Q: What surface of the target does the binder cover?

A: The target is a bacterial methyltransferase type 11 domain-containing protein, and the helical minibinder covers a largely hydrophobic patch of its helices and neighbouring loops. Every structure and outcome here is computed, with nothing measured in a lab.

Q: Here is the target: MKLNLGCGDKILPEYTNVDVAPSRAGKKPDVLCDLRALTPFDDGVAEEILSVHVVEHFWRWEVVDILREWVRVLKPGGRMVIECPNLQSACETFLADPDRHAGPGSEGQRSMWVFYGDPSWRDPLMVHRWGYTPKSLASVLTEAGLVNIRQEAAQFKLREPRDMRIVGEKPENPGAQDRGSIWKKLFS

And the starting binder: GLSPEEREKKLERIEYLFNKIIFNVIDIKEVAKRVGGGSAYEDPEMKSLQKELVESVKDLLKVLQ

The predicted pose of the binder on its target:
Amino acid sequence: MKLNLGCGDKILPEYTNVDVAPSRAGKKPDVLCDLRALTPFDDGVAEEILSVHVVEHFWRWEVVDILREWVRVLKPGGRMVIECPNLQSACETFLADPDRHAGPGSEGQRSMWVFYGDPSWRDPLMVHRWGYTPKSLASVLTEAGLVNIRQEAAQFKLREPRDMRIVGEKPENPGAQDRGSIWKKLFS
Amino acid sequence: GLSPEEREKKLERIEYLFNKIIFNVIDIKEVAKRVGGGSAYEDPEMKSLQKELVESVKDLLKVLQ
């Protein structure tokens, strides 16, 4: 199965659409679930997890444990696809026209929404709690146990500041990282 | 690559700058509410906050690269 985690209004027919609540437009996900604990899903059932504008809503100190839970649900060799704001792109956009973006008014603040979300939502769930670059997102995906991490062209938000799309895979052999075990056995 | 100590210091610097930028934007909004209207654009505290914001974003971009 393919999971679309934090689907919101983006109900995708090829995916099992998962969110904590119905969208503001009243669109119902296929499964209502806390994304921090994918309890409706057994180990290794998903061939793909897609997440769009979700990971920036978790605290940096909790995100690796959440991603490990998502990796639990992936099949060996399954892929994880993350799209979210690119903090480096936001900084570059801001610095290209700081007078526009640093003003007291609401205009030109879109580059700054990468830091705290779009405040017009007036919804605590839409607050951004961390910013990622391609490198730092790849780092947390690696820490969660993914391999073969690469960047692809973003597919869902095409306006500035640019989103990024980072893809990684669950190892075919999840225990292959512990090469020290062979050494310990030889000397025990 | 970076040593574990260098990586930790880099992450701490990013976290510091990220939070500093957020609070800087909050301070700008609070000054705008207090001063109001077009006068906010010429307010000395507002100009100082805007200058600090630009420098913090420059510093963050440098660390991110």
């Amino acid at each position: 199965m393919k999971l679309n985690l934090g689907c919101g209004d983006k109900i995708l027919p090829e995916y099992t659409n998962v969110d904590v609540a119905p969208s503001r437009a009243g669109k119902k996900p296929d499964v209502l679930c806390d994304l921090r604990a994918l309890t409706p899903f057994d180990d290794g059932v998903a061939e793909e997890i897609l997440s769009v504008h979700v990971v920036e809503h978790f605290w940096r100190w909790e995100v690796v444990d959440i991603l490990r839970e998502w990796v639990r649900v992936l099949k060996p060799g399954g892929r994880m696809v993350i799209e979210c704001p690119n903090l480096q792109s936001a900084c570059e956009t801001f610095l290209a026209d700081p007078d526009r973006h640093a003003g007291p008014g609401s205009e030109g603040q879109r580059s700054m929404w990468v830091f705290y979300g779009d405040p017009s939502w007036r919804d605590p769930l839409m607050v951004h709690r961390w910013g990622y670059t391609p490198k730092s997102l790849a780092s947390v995906l690696t820490e969660a146990g993914l391999v073969n991490i690469r960047q692809e062209a973003a597919q869902f938000k095409l306006r500035e500041p640019r989103d990024m799309r980072i893809v990684g895979e669950k190892p075919e052999n999840p225990g292959a990282q512990d090469r020290g075990s062979i050494w310990k056995k030889l000397f025990s | 690559g970076l040593s574990p100590e260098e990586r930790e210091k880099k992450l701490e610097r990013i976290e510091y700058l990220f939070n500093k930028i957020i609070f800087n934007v909050i301070d700008i909004k609070e000054v705008a509410k207090r001063v109001g209207g077009g006068s906010a654009y010429e307010d000395p505290e507002m100009k100082s906050l805007q200058k600090e914001l630009v420098e913090s974003v420059k510093d963050l971009l440098k660390v991110l690269q």

Each trial is compared with the parent sequence, the best design so far. Does L61Y in the binder weaken binding?

A: Yes, it is predicted to. In the binder's third helix, L61 rests against target C91, E92 and L95. Tyrosine may be too bulky there, though the variant's placement is uncertain.

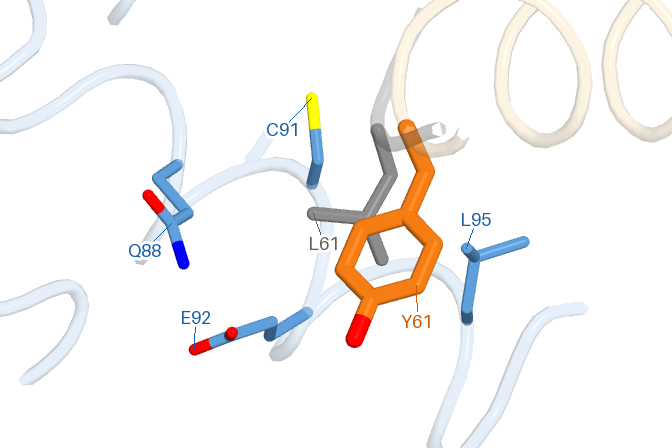
L61Y overlaid on the parent pose near C91, E92 and L95, with the old side chain gray, the new one orange and target residues blue. In every panel, a dashed line is a polar contact in that particular model; a bond that most other predictions lack is treated as absent in the text.

Q: If we introduce K29V, should we expect an improvement?

A: No, expect a large decline. K29, in the first helix, hydrogen-bonds to target Y116. Valine's side chain cannot do that, which may explain why no reliable pose emerges.

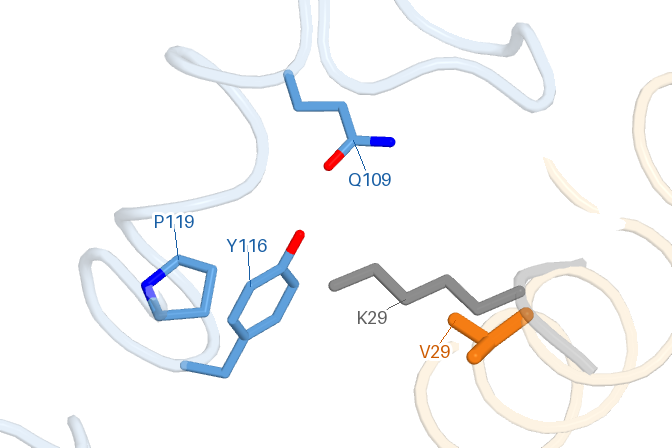
K29V overlaid on the parent pose near target Q109 and Y116.

Q: Tell me what L53F does to affinity.

A: It lowers predicted affinity. Third-helix L53 nestles among target F94, A102 and M112. A rigid ring may crowd them, but its position is unresolved.

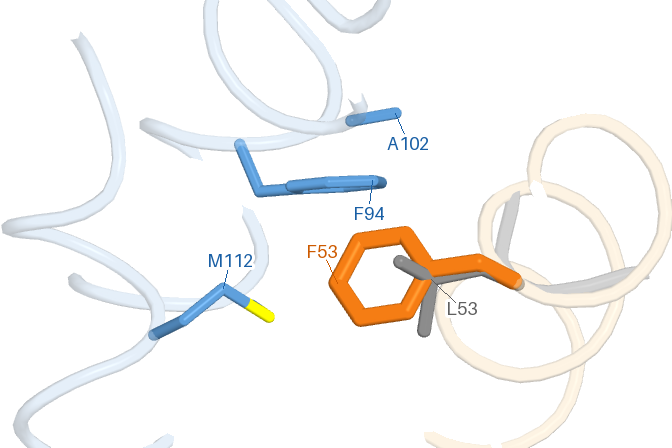
L53F overlaid on the parent pose near target F94, A102 and M112.

Q: Tell me if Y41N compromises binding.

A: Yes, modelled binding suffers, and the pose becomes doubtful. Y41, in the second helix, lies against target loop residue P104. Aromatic rings pair well with proline, and small, polar asparagine probably cannot supply that surface.

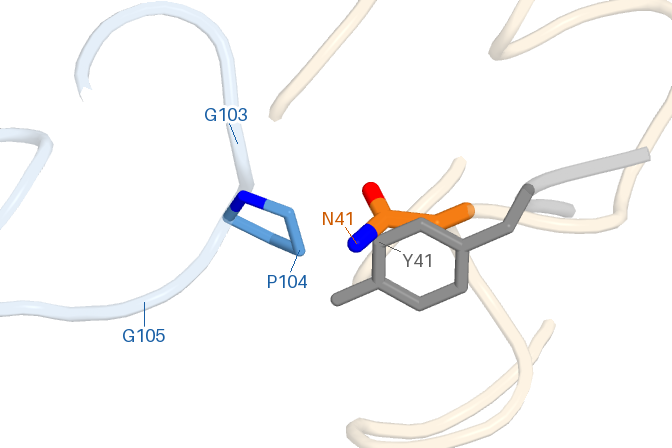
Y41N beside target G103, P104 and G105.

Q: Does Q65Y weaken binding?

A: Yes, according to the prediction. Q65, at the binder's tip, only grazes target Q88. That contact does little to explain the decline, and the variant has no dependable pose.

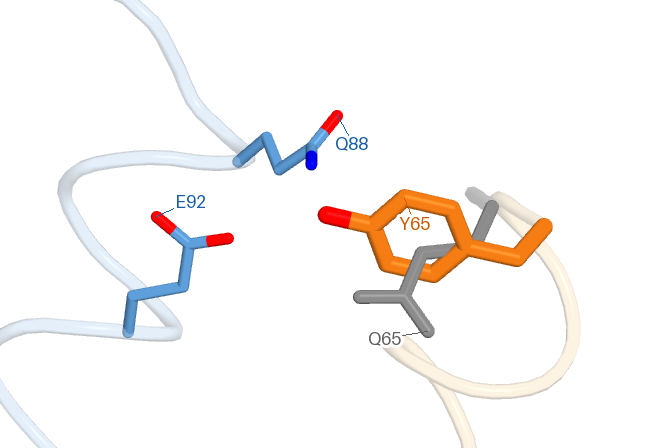
Q65Y overlaid on the parent pose near target Q88 and E92.

Q: Should we expect L11K to improve the binder?

A: No, expect a steep decline. First-helix L11 just brushes target R60 and W130. Lysine might be repelled by the arginine, though the complex is too uncertain to confirm this.

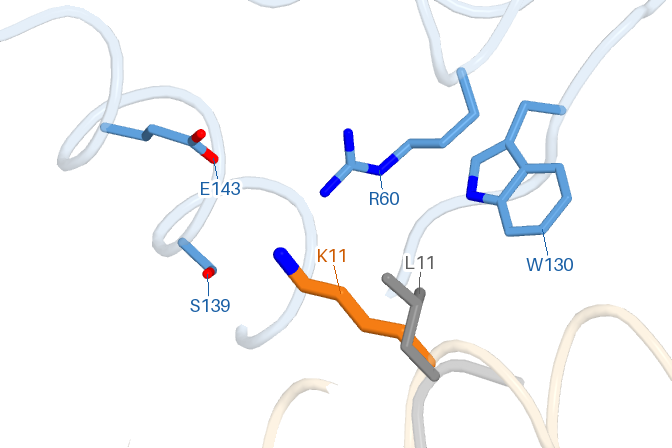
L11K overlaid on the parent pose near target R60 and W130.

Q: What does L53P do to affinity?

A: It lowers predicted affinity sharply, leaving no trustworthy pose. Proline lacks the backbone hydrogen a helix needs, so it probably distorts the third helix while giving up leucine's fit against target F94, A102 and M112.

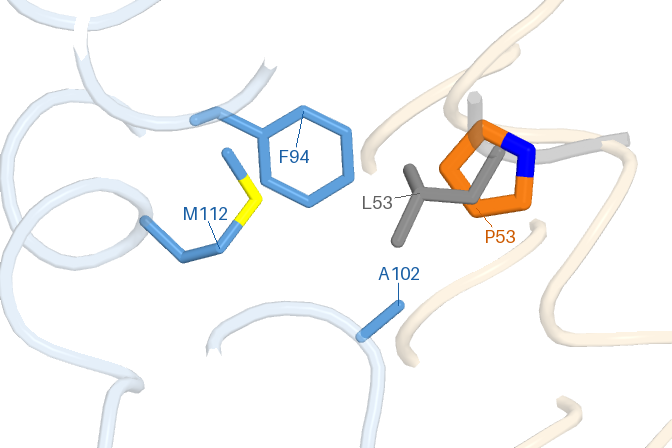
L53P overlaid on the parent pose near target F94, A102 and M112.

Q: Does L53I compromise binding?

A: Yes, severely in the prediction, and its placement is unclear. Isoleucine matches leucine in size but branches nearer the backbone. With phenylalanine and proline also losing, the space beside target F94 and M112 seems to need leucine's shape.

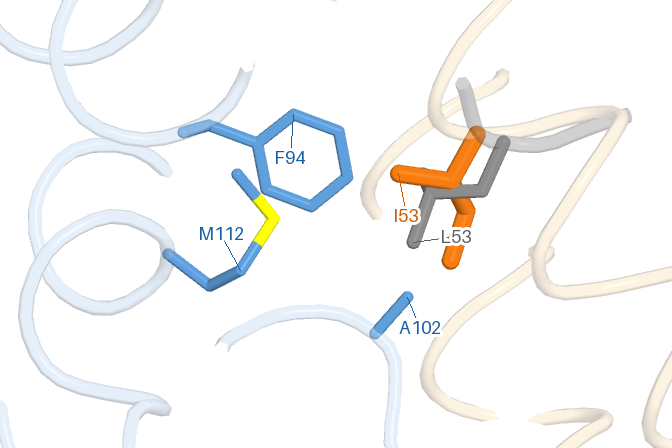
L53I overlaid on the parent pose near target F94, A102 and M112.

Q: Does K9E weaken binding?

A: Yes, it is computed to, with an uncertain pose. First-helix K9 makes no lasting contact with the target, so contacts do not explain the cost of reversing its charge.

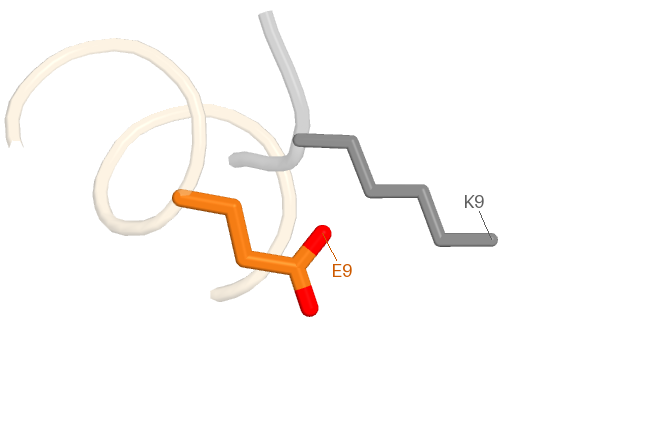
K9E, with no target residue close enough to draw.

Q: If we introduce I22K, should we expect an improvement?

A: Yes, a large improvement is expected. In the first helix, I22 touches target F115, while lysine reaches both F115 and Y116. Binder E15 also gains a salt bridge to target R60. Lysine's long carbon chain can lie along aromatic rings while its charge stays exposed, which may suit this spot. I22K joins the parent sequence.

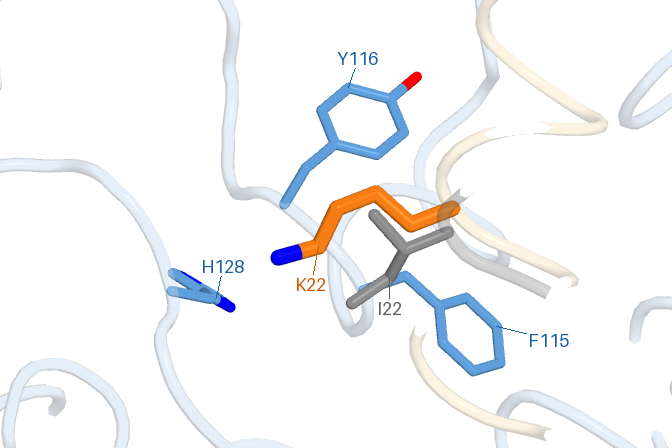
I22K beside target F115, Y116 and H128.

Q: Tell me what L61V does to affinity.

A: It lowers predicted affinity greatly. In the current parent, L61 meets target Q88, C91 and E92. Valine may be too short to reach them, though no clear pose shows this.

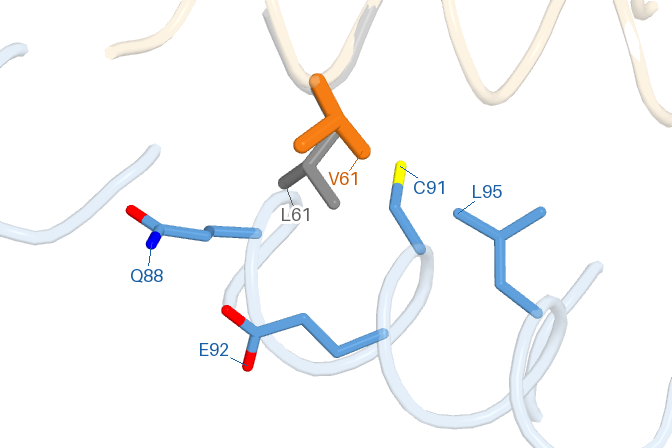
L61V overlaid on the parent pose near target Q88, C91 and E92.

Q: Tell me if V57I compromises binding.

A: Yes, predicted binding is weaker. Both side chains touch target C91, F94 and L95 from the third helix. Elsewhere, binder I26 picks up target Y116, but K22 loses it, and binder V54 loses target P98. The extra carbon may nudge the binder out of position.

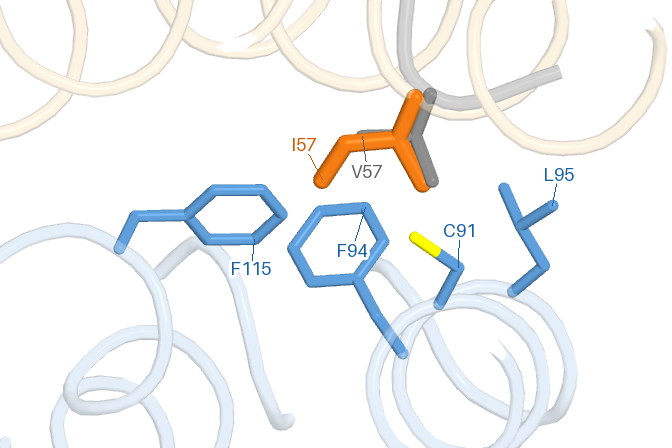
V57I beside target C91, F94 and L95.

Q: Does Q65N weaken binding?

A: No, predicted binding looks unaffected. Asparagine hydrogen-bonds to target Q88, which glutamine only skims. A bond at the exposed tip may add little because water competes for it. The parent keeps Q65.

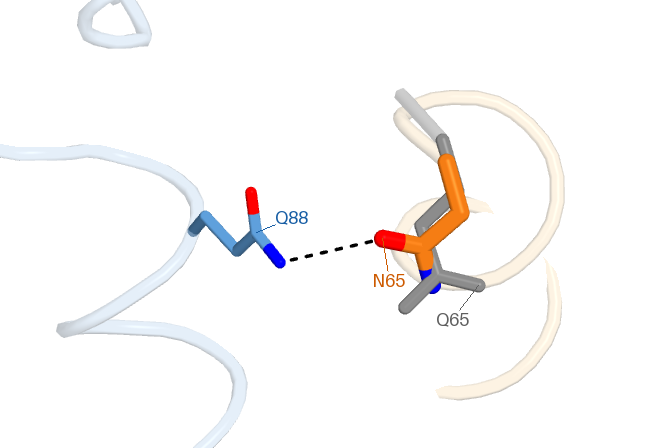
Q65N beside target Q88.

Q: Should we expect L61M to improve the binder?

A: No, expect a large decline, with no convincing pose. Methionine is hydrophobic but unbranched and more flexible. Since tyrosine and valine also lose, leucine's shape probably matters against target Q88, C91 and E92.

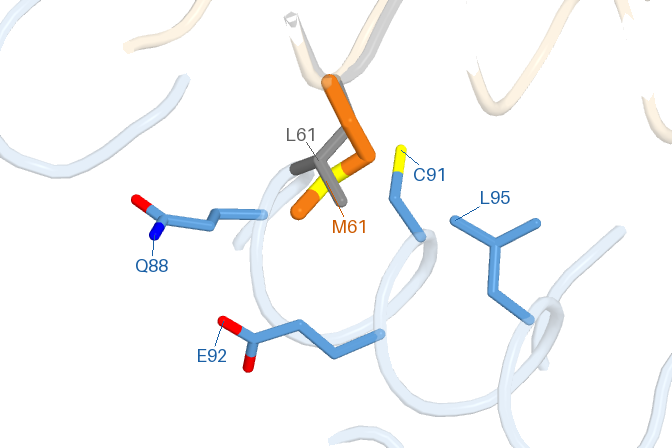
L61M overlaid on the parent pose near target Q88, C91 and E92.

Q: What does F18L do to affinity?

A: It raises predicted affinity. First-helix F18 contacts target L87, F115, W130 and G131, and leucine keeps only L87 and F115. Binder K22 also loses F115. However, binder E8 gains a salt bridge to target R60, and binder L11 settles against W130. The smaller side chain may let the start of the helix sit closer. F18L is carried forward alongside I22K.

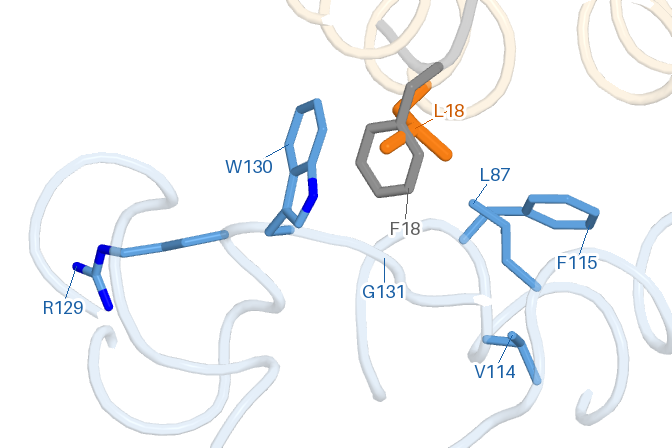
F18L beside target L87, F115, W130 and G131.

Q: Does L60I compromise binding?

A: Yes, modelled binding falls steeply. Third-helix L60 fits against target L87, C91 and F115. Moving the branch toward the backbone may spoil that fit or strain the helix, though the variant cannot be placed reliably.

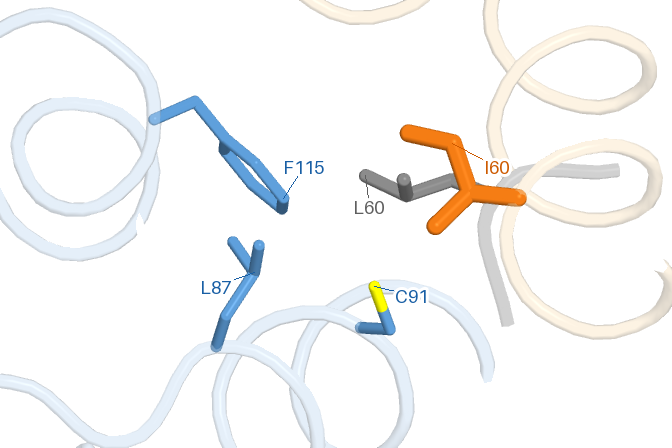
L60I overlaid on the parent pose near target L87, C91 and F115.

Q: Does V57A weaken binding?

A: Yes, the predicted loss is large and the pose uncertain. Alanine probably leaves a gap against target C91, F94 and L95. As the larger isoleucine also loses, valine's size appears to suit this space.

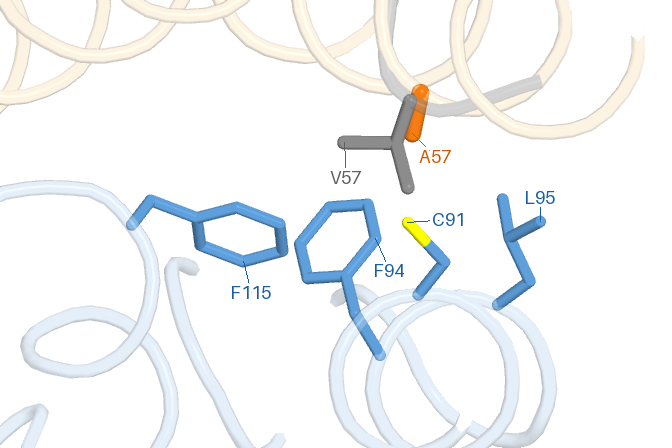
V57A overlaid on the parent pose near target C91, F94 and L95.

Q: If we introduce K22L, should we expect an improvement?

A: No, expect a sharp decline, without a credible pose. K22 now leans on target Y116. Lysine outperforms both isoleucine and leucine here, suggesting that its reach, its charge or both matter more than hydrophobicity.

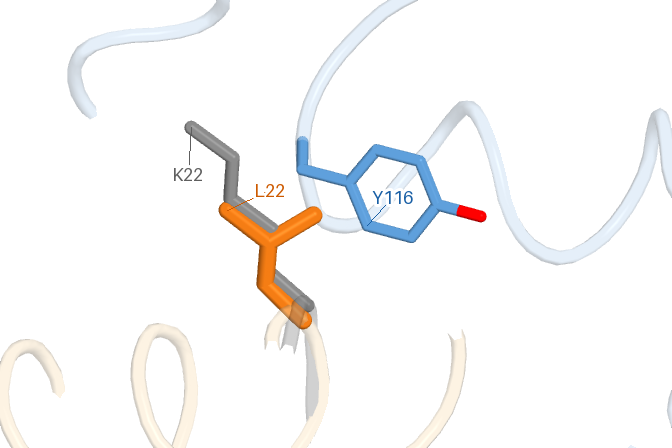
K22L overlaid on the parent pose near target Y116.

Q: Which design comes out best?

A: The one carrying F18L/I22K, which has a confidently modelled interface and is predicted to bind far better than the start.

Its sequence is: GLSPEEREKKLERIEYLLNKIKFNVIDIKEVAKRVGGGSAYEDPEMKSLQKELVESVKDLLKVLQ

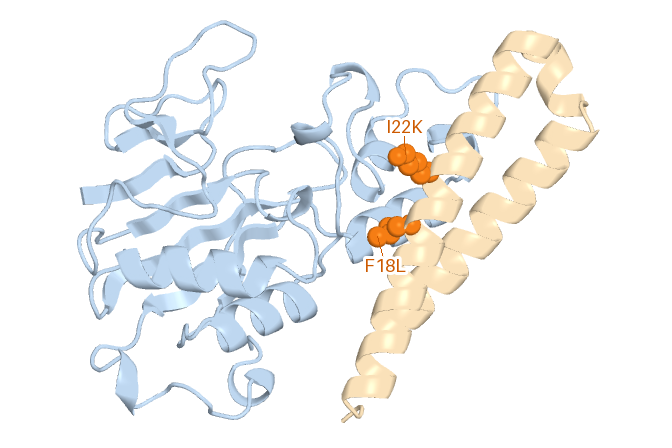
The final complex, with the target pale blue, the binder pale orange and the substituted side chains as orange spheres.

Q: What does this target want from a binder?

A: The predictions favor closely fitted aliphatic side chains on the binder's third helix: leucine at 53, 60 and 61 and valine at 57, covering the target's L87 to L95 stretch along with M112 and F115. On the second helix, they favor tyrosine at 41 over asparagine against target P104.

On the first helix, they favor leucine at 18 against target L87 and F115, lysine at 22 along Y116, and leucine at 11 by W130. Lysine also beats valine at 29, although in the final model it lies against target Q109 and no longer hydrogen-bonds to Y116. Binder E8 and E15 pair with target R60, but neither is tested by substitution.

They disfavor resizing or rebranching the third helix's hydrophobic side chains, proline at 53, lysine at 11 and branched hydrophobic residues at 22. Even glutamate at 9 and tyrosine at 65 carry a predicted cost, so a position with little target contact is not necessarily free to change.